Designing a minibinder against a phage tail protein

The target was the tail protein of an uncultured Mediterranean phage, or possibly one domain of it.

Target sequence: MAGTVTITYSTPGAHIKWAKWAWTSDASGDVSGTDTKSLDGKALSWVTNPDGTDVPTTLYDIVVNDADGADVAAAGLANRSATAGEKVNADPPQAFNGALSLVVAAAGNAKKGTLTMYYEGRAQP

Starting minibinder: DLPYEDLYTTEFQGDGLKLPMVVRRFSNGELRAYWEDKPEYDENLSKEEVLEIFREKMEEVLKEFYSEEEAKEILDVMMKELKEFLEEN

In silico complex, binder last:
């Protein structure tokens, strides 16, 4: 377990499904955390936002692993801007299953940011 | 038995804590916090340290989603639930 992470989800009946990780890196610039909630679905897009006060090192990296240990974003969340929010579209949608694990690297000591995954999932008609 | 809406589902982990909590608003307007899974904390942390770490992190996160007034209301029920858990364990 590196750093801290708070994981927030859209409500079960929400029209737009999302999961949001608010992370704080440790002294080595690392974050790691595995969600307790198990999700199944397809990622549609990702949004990364560096914190405006505890600004991460430029080109910090984000990986989201699913239960199979594969990066759901397929390296699309590497090399993040430290100064701007960025949207990364999944095209085609990126399938995932199980409990997701956030990994942030090279962020700098005690830096902050968020990652939001917009996804299509269960609760289908 | 009362209809409800999950207002906020969150898990905080790190700093020796894993605290998966759901806050629900019932149709009568009442808010309650529930554990979604077993909470865990480092035995070496004092009760006061657990409460302080959680409060500080949740204050920071809740303002992303709610007005100051709503965030305080939600945090109050979350803190009450955590205190009750710590008193039992």
């Amino acid at each position: 377990m590196a750093g801290t992470v708070t994981i927030t989800y859209s409500t079960p009946g929400a029209h737009i499904k999302w999961a949001k990780w608010a992370w704080t890196s440790d002294a080595s610039g690392d974050v790691s955390g595995t969600d307790t909630k198990s999700l199944d679905g397809k990622a549609l897009s990702w949004v990364t936002n560096p914190d405006g006060t505890d600004v991460p090192t430029t080109l910090y990296d984000i990986v989201v692993n699913d239960a199979d240990g594969a990066d759901v974003a397929a390296a699309g969340l590497a090399n993040r801007s430290a100064t701007a929010g960025e949207k990364v579209n999944a095209d085609p949608p990126q399938a995932f299953n199980g409990a997701l694990s956030l990994v942030v690297a090279a962020a700098g000591n005690a830096k902050k940011g968020t990652l939001t995954m917009y996804y299509e999932g269960r609760a289908q008609p | 038995d009362l209809p409800y809406e999950d207002l906020y589902t969150t898990e905080f982990q790190g700093d020796g804590l894993k605290l998966p909590m759901v806050v629900r608003r019932f149709s009568n307007g009442e808010l309650r916090a529930y554990w979604e899974d077993k909470p865990e904390y480092d035995e070496n942390l004092s009760k006061e340290e657990v409460l302080e770490i959680f409060r500080e992190k949740m204050e920071e996160v809740l303002k992303e989603f709610y007005s100051e007034e709503e965030a305080k209301e939600i945090l109050d029920v979350m803190m009450k639930e955590l205190k009750e858990f710590l008193e039992e364990n």

Every complex described here was modeled, so all structures and binding outcomes are predictions rather than measurements.

1. The first mutant combined E11P and Q13K in the binder's first strand, and the calculation disfavored it. Binder E11 and Q13 had made backbone hydrogen bonds with target I7 and V5, and further hydrogen bonds to target T36 and T34, respectively. No reliable complex emerged. Proline lacks the amide hydrogen used in strand pairing, a plausible but unisolated cause. The starting design remained the parent sequence, the best so far.

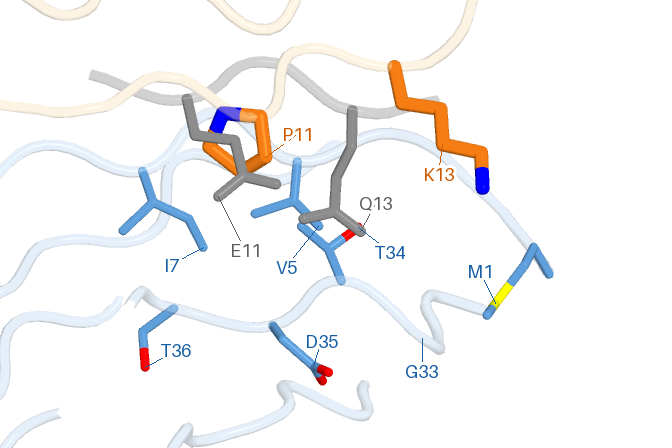
E11P and Q13K with target M1, V5, I7 and G33 to T36, showing old side chains in gray, new ones in orange and target residues in blue. Each close-up shows one of several predicted models, with close polar atoms joined by dashes; a bond that most other predictions lack is treated as absent in the text.

2. With D6Y, earlier in that strand, predicted binding was weaker. Binder D6 had only grazed target T11 and P12, and such slight contact did not explain why the tyrosine mutant could not be placed with confidence. The substitution was dropped.

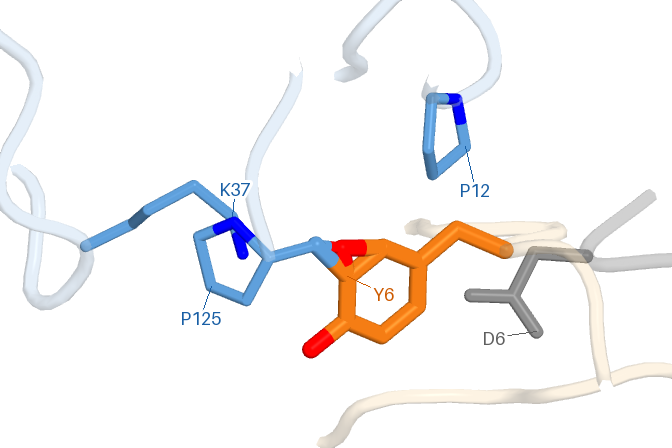
D6Y with target P12, K37 and P125.

3. E36H, in a binder loop, gave a large predicted gain and entered the parent sequence. The glutamate had formed a salt bridge with target K37, whereas histidine packed against that lysine. Binder T9 also came to rest against K37, while binder Q13 lost its packing on target V5. Better packing around the lysine may have contributed, though these small shifts hardly explained the size of the gain.

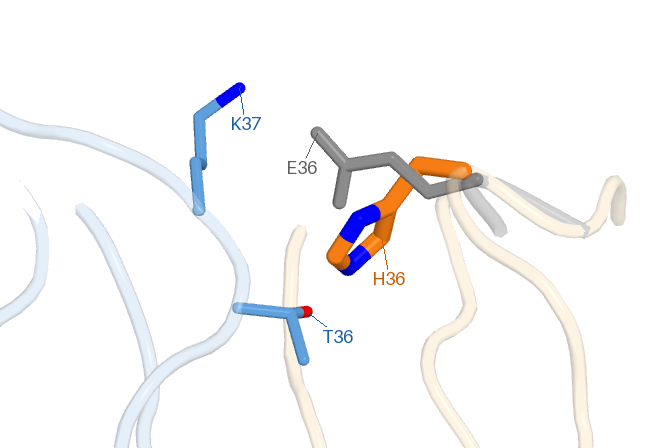
E36H with target T36 and K37.

4. Pairing E11F in the first strand with E64A in the first helix produced a large predicted loss. Phenylalanine could not reproduce the side-chain hydrogen bonding of binder E11 to target T36, and alanine could not keep the salt bridge from binder E64 to target K20. Either loss might have left the binding mode uncertain, and neither substitution was kept.

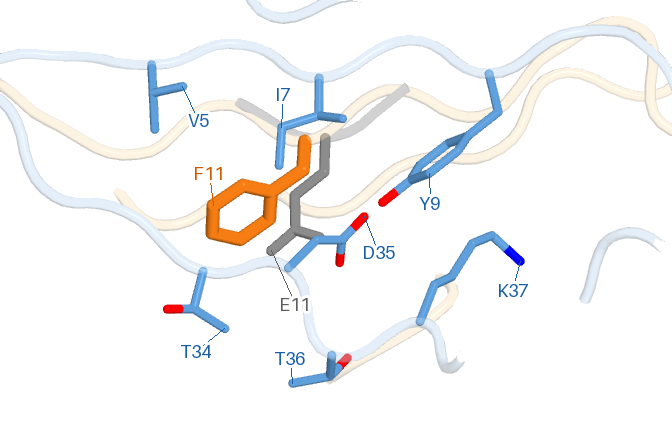
E11F with target V5, I7, Y9 and T34 to K37.

5. The predicted effect of Y8W with T9I, both in the first strand, was positive. Binder W8 still packed against target T8, without the hydrogen bond tyrosine had made. Binder I9 preserved the backbone pairing and packing with target Y9, and touched target T11 in place of K37. More nonpolar surface along the paired strands may have helped, and the two substitutions were carried forward together.

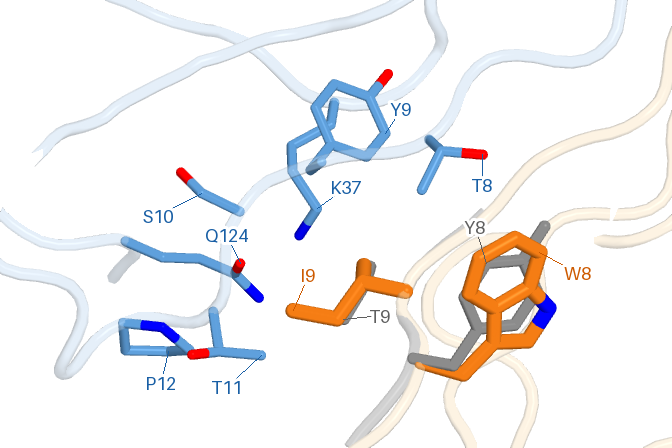
Y8W and T9I with target T8 to P12, K37 and Q124.

6. The calculation favored L7I with H36E, which became the parent sequence. In the first strand, binder I7 only brushed target T11, as leucine had. The restored loop glutamate regained its salt bridge with target K37; binder P20 gained packing on target T36, and binder I9 lost it on target T11. Isoleucine's preference for strands may have mattered, but its share was not isolated. Histidine at binder position 36 was evidently dispensable in this background.

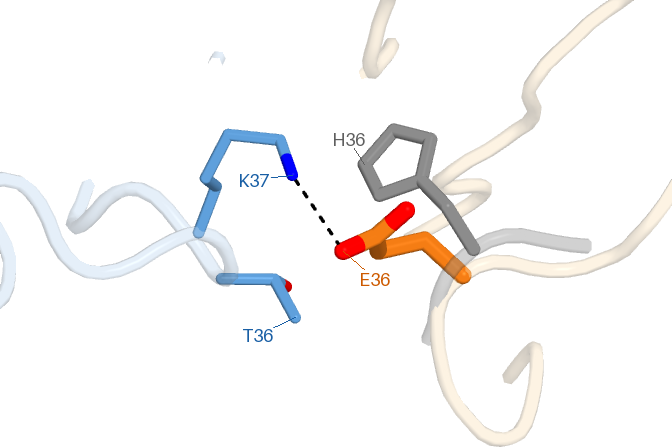
H36E with target T36 and K37.

7. E36V with E60R was expected to hurt greatly. In the loop, valine gave up the salt bridge to target K37 and found no lasting contact. In the first helix, arginine traded the salt bridge to target K112 for packing on target A22 and K112 and hydrogen bonds to target T24 and the backbone of W23 and G113. These new contacts apparently could not make up for two lost charge pairs, and the parent sequence stood.

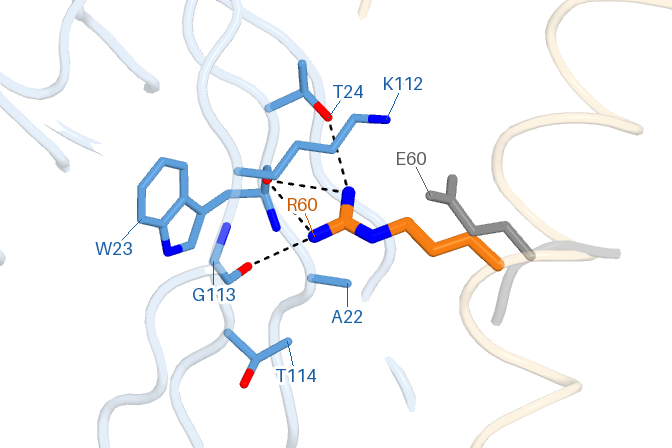
E60R with target A22 to T24 and K112 to T114.

8. Predicted binding was much weaker with E11A and F12P, so both were discarded. Binder F12 had packed against target T4, between the two residues pairing with target I7 and V5. Proline could have distorted this stretch of strand, while alanine removed the carboxylate that reached target T36. The model settled on no dependable arrangement.

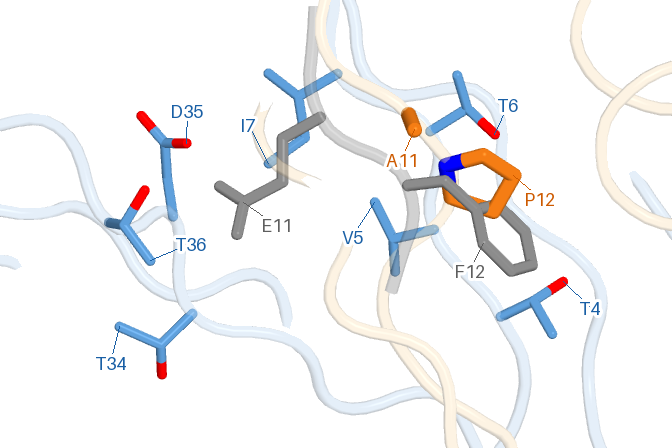
E11A and F12P with target T4 to I7 and T34 to T36.

9. T10L with G14L brought a large predicted loss and was set aside. In the first strand, binder T10 had hydrogen-bonded to the backbone of target I7, which a leucine side chain cannot do. Binder G14, in the following loop, had lain lightly against target M1, G3 and T4. A lost hydrogen bond or a less flexible loop could each account for the poorly defined complex.

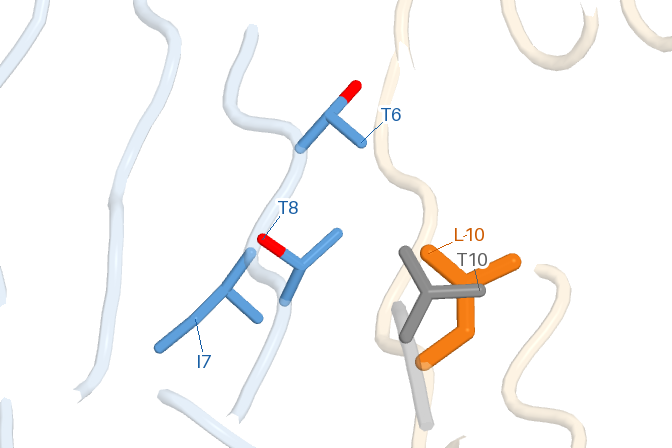
T10L with target T6, I7 and T8.

10. The mutant carrying E11V and Q13S was strongly disfavored by the calculation and was not retained. In the parent sequence, these two strand residues both packed on target I7 and hydrogen-bonded to target T36 and T34, respectively. Valine is nonpolar and serine is short, so both links may have been broken. No trustworthy pose was found.

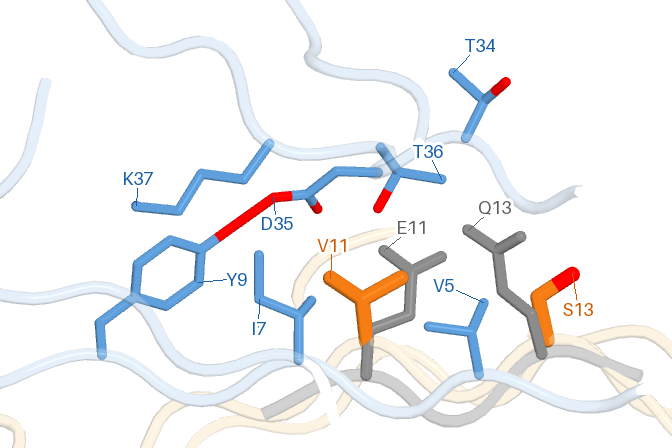
E11V and Q13S with target V5, I7, Y9 and T34 to K37.

11. T10L, now with K18Q in the second strand, had a strongly negative predicted effect. Binder K18 had made only glancing contact with target T34 and T36. Both T10L mutants lacked a convincing pose, which pointed toward the threonine hydroxyl and its bond to target I7, although T10L was never tested alone. The parent sequence was unchanged.

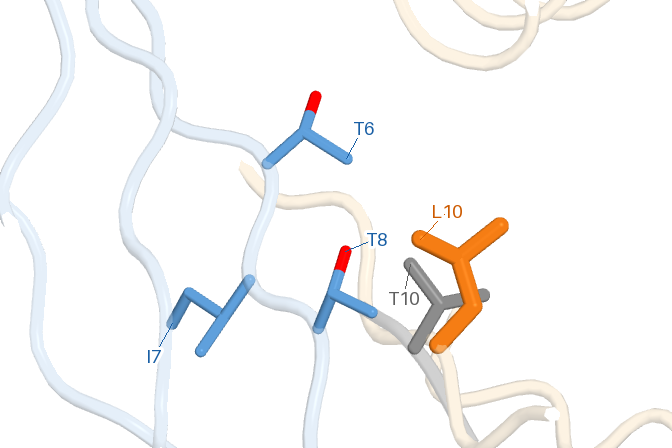
T10L with target T6, I7 and T8.

12. For E11W with K57E, the predicted loss was large, and the pair was rejected. Binder K57, in the first helix, had sat near the like charge of target K112, so glutamate might have relieved a repulsion. However, tryptophan also replaced the strand glutamate that bonded to target T36. With no reliable complex, any benefit of the charge reversal could not be judged.

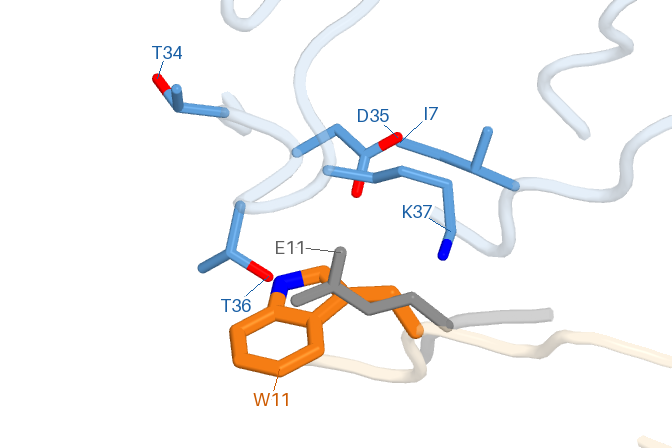
E11W with target I7 and T34 to K37.

13. E11I alone made predicted binding much weaker and was not kept. Isoleucine suits a strand and could in principle pack on target I7, yet the binder could no longer be placed confidently. This single substitution suggested that hydrogen bonding from the glutamate to target T36 was important. That reading also fitted the proline, phenylalanine, alanine, valine and tryptophan mutants, all of which lacked the carboxylate.

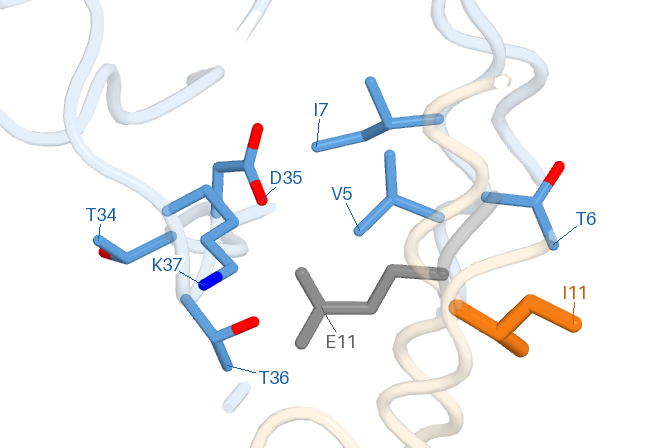
E11I with target V5 to I7 and T34 to K37.

14. D15E with P20D was expected to hurt considerably. In the loop, binder E15 packed on target T4, which aspartate had only skimmed. In the second strand, binder D20 replaced proline's packing on target T36 with a hydrogen bond and added a salt bridge to target K37. Meanwhile, binder Q13 lost packing on target I7, and binder D37 on target T36. The added polar contacts may not have repaid the lost packing, and the mutant was abandoned.

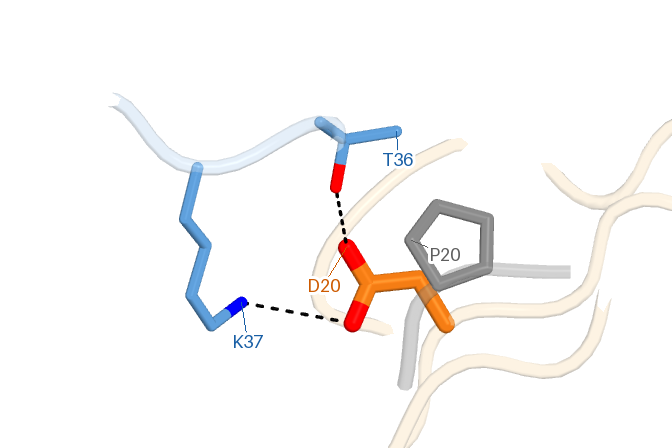
P20D with target T36 and K37.

15. Q13N with E60R gave a large predicted loss, leaving the parent sequence in place. Asparagine kept the amide of binder Q13 but was one carbon shorter, perhaps too short to reach the backbone of target T34. Arginine again put a positive charge where binder E60 had paired with target K112. The pose was uncertain, and the two effects could not be separated.

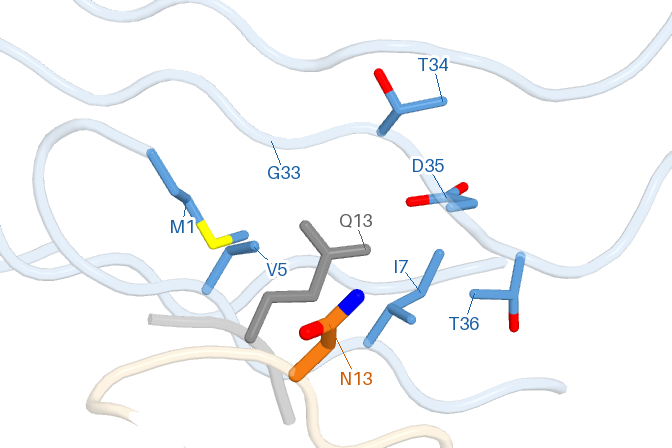
Q13N with target M1, V5, I7 and G33 to T36.

16. With F12V and K63V, predicted binding was stronger, and both were adopted. In the first strand, binder V12 lightly touched target V5 and T6 instead of packing on T4; helix position 63 made no persistent contact before or after. Binder D15 now packed on target T4, and binder K57 left target K112 to hydrogen-bond with T4. Binder E36 added packing on target K37, while binder Q13 lost it on target I7. The smaller, strand-favoring V12 may have opened room around T4, though neither substitution was tested alone.

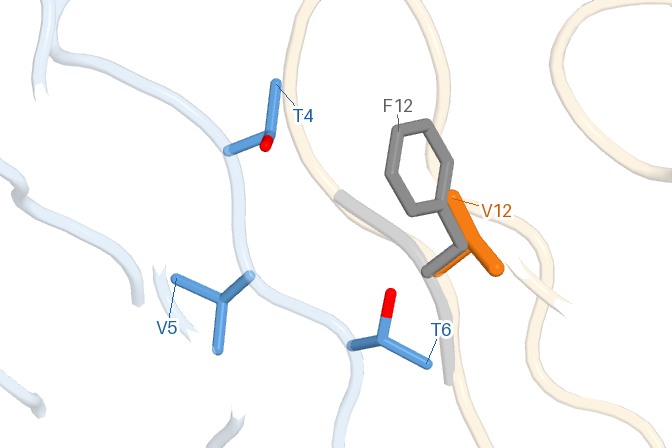
F12V with target T4, V5 and T6.

17. The calculation strongly disfavored D15V with G16I, and neither was carried forward. Binder D15 had packed against target T4, while binder G16 had no consistent target contact. Two branched, nonpolar residues may have strained the loop after the pairing strand, since aspartate and glycine adopt turn conformations more readily. No well-defined complex was obtained.

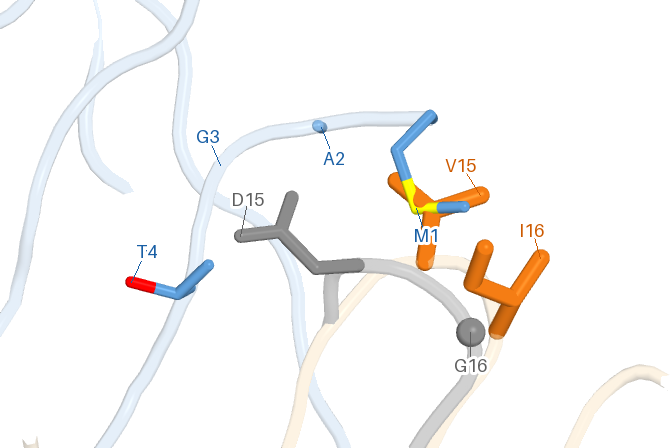
D15V and G16I, laid onto the earlier design's pose, with target M1 to T4.

The best design overall was mutant 16, with predicted binding much stronger than at the start and a confidently modeled interface. It carried L7I, Y8W, T9I, F12V and K63V, with position 36 back at glutamate.

Final minibinder: DLPYEDIWITEVQGDGLKLPMVVRRFSNGELRAYWEDKPEYDENLSKEEVLEIFREKMEEVLVEFYSEEEAKEILDVMMKELKEFLEEN

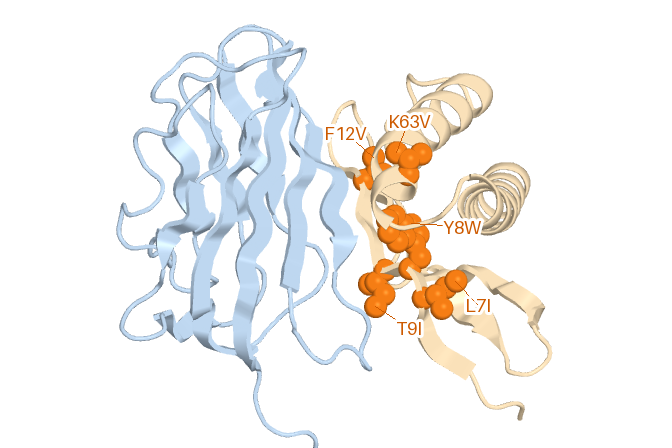
The final complex, with the target in pale blue, the binder in pale orange and side chains that differ from the start as orange spheres.

The predictions favored a binder strand paired with the target's first strand, joining binder I9, E11 and Q13 to target Y9, I7 and V5 through their backbones. The best-supported side-chain requirement was glutamate at binder position 11, bonded to target T36. Polar T10 and Q13, reaching the backbone of target I7 and T34, also appeared worth keeping, on evidence from double mutants. Nonpolar residues suited binder positions 7, 8, 9 and 12.

Around this strand, the preferred model placed binder E36, E60 and E64 opposite target K37, K112 and K20, although histidine also served at position 36. Binder P20 and D37 packed on target T36, binder V61 and F65 on target T6 and W18, and binder D15 and K57 met target T4.

The calculations argued against tyrosine at binder position 6 and a nonpolar residue at 11. Less directly, they discouraged proline in the pairing strand, leucine at 10, a shorter side chain at 13, bulky nonpolar residues at 14 to 16, aspartate at 20 and arginine at 60, even where the new side chain added contacts.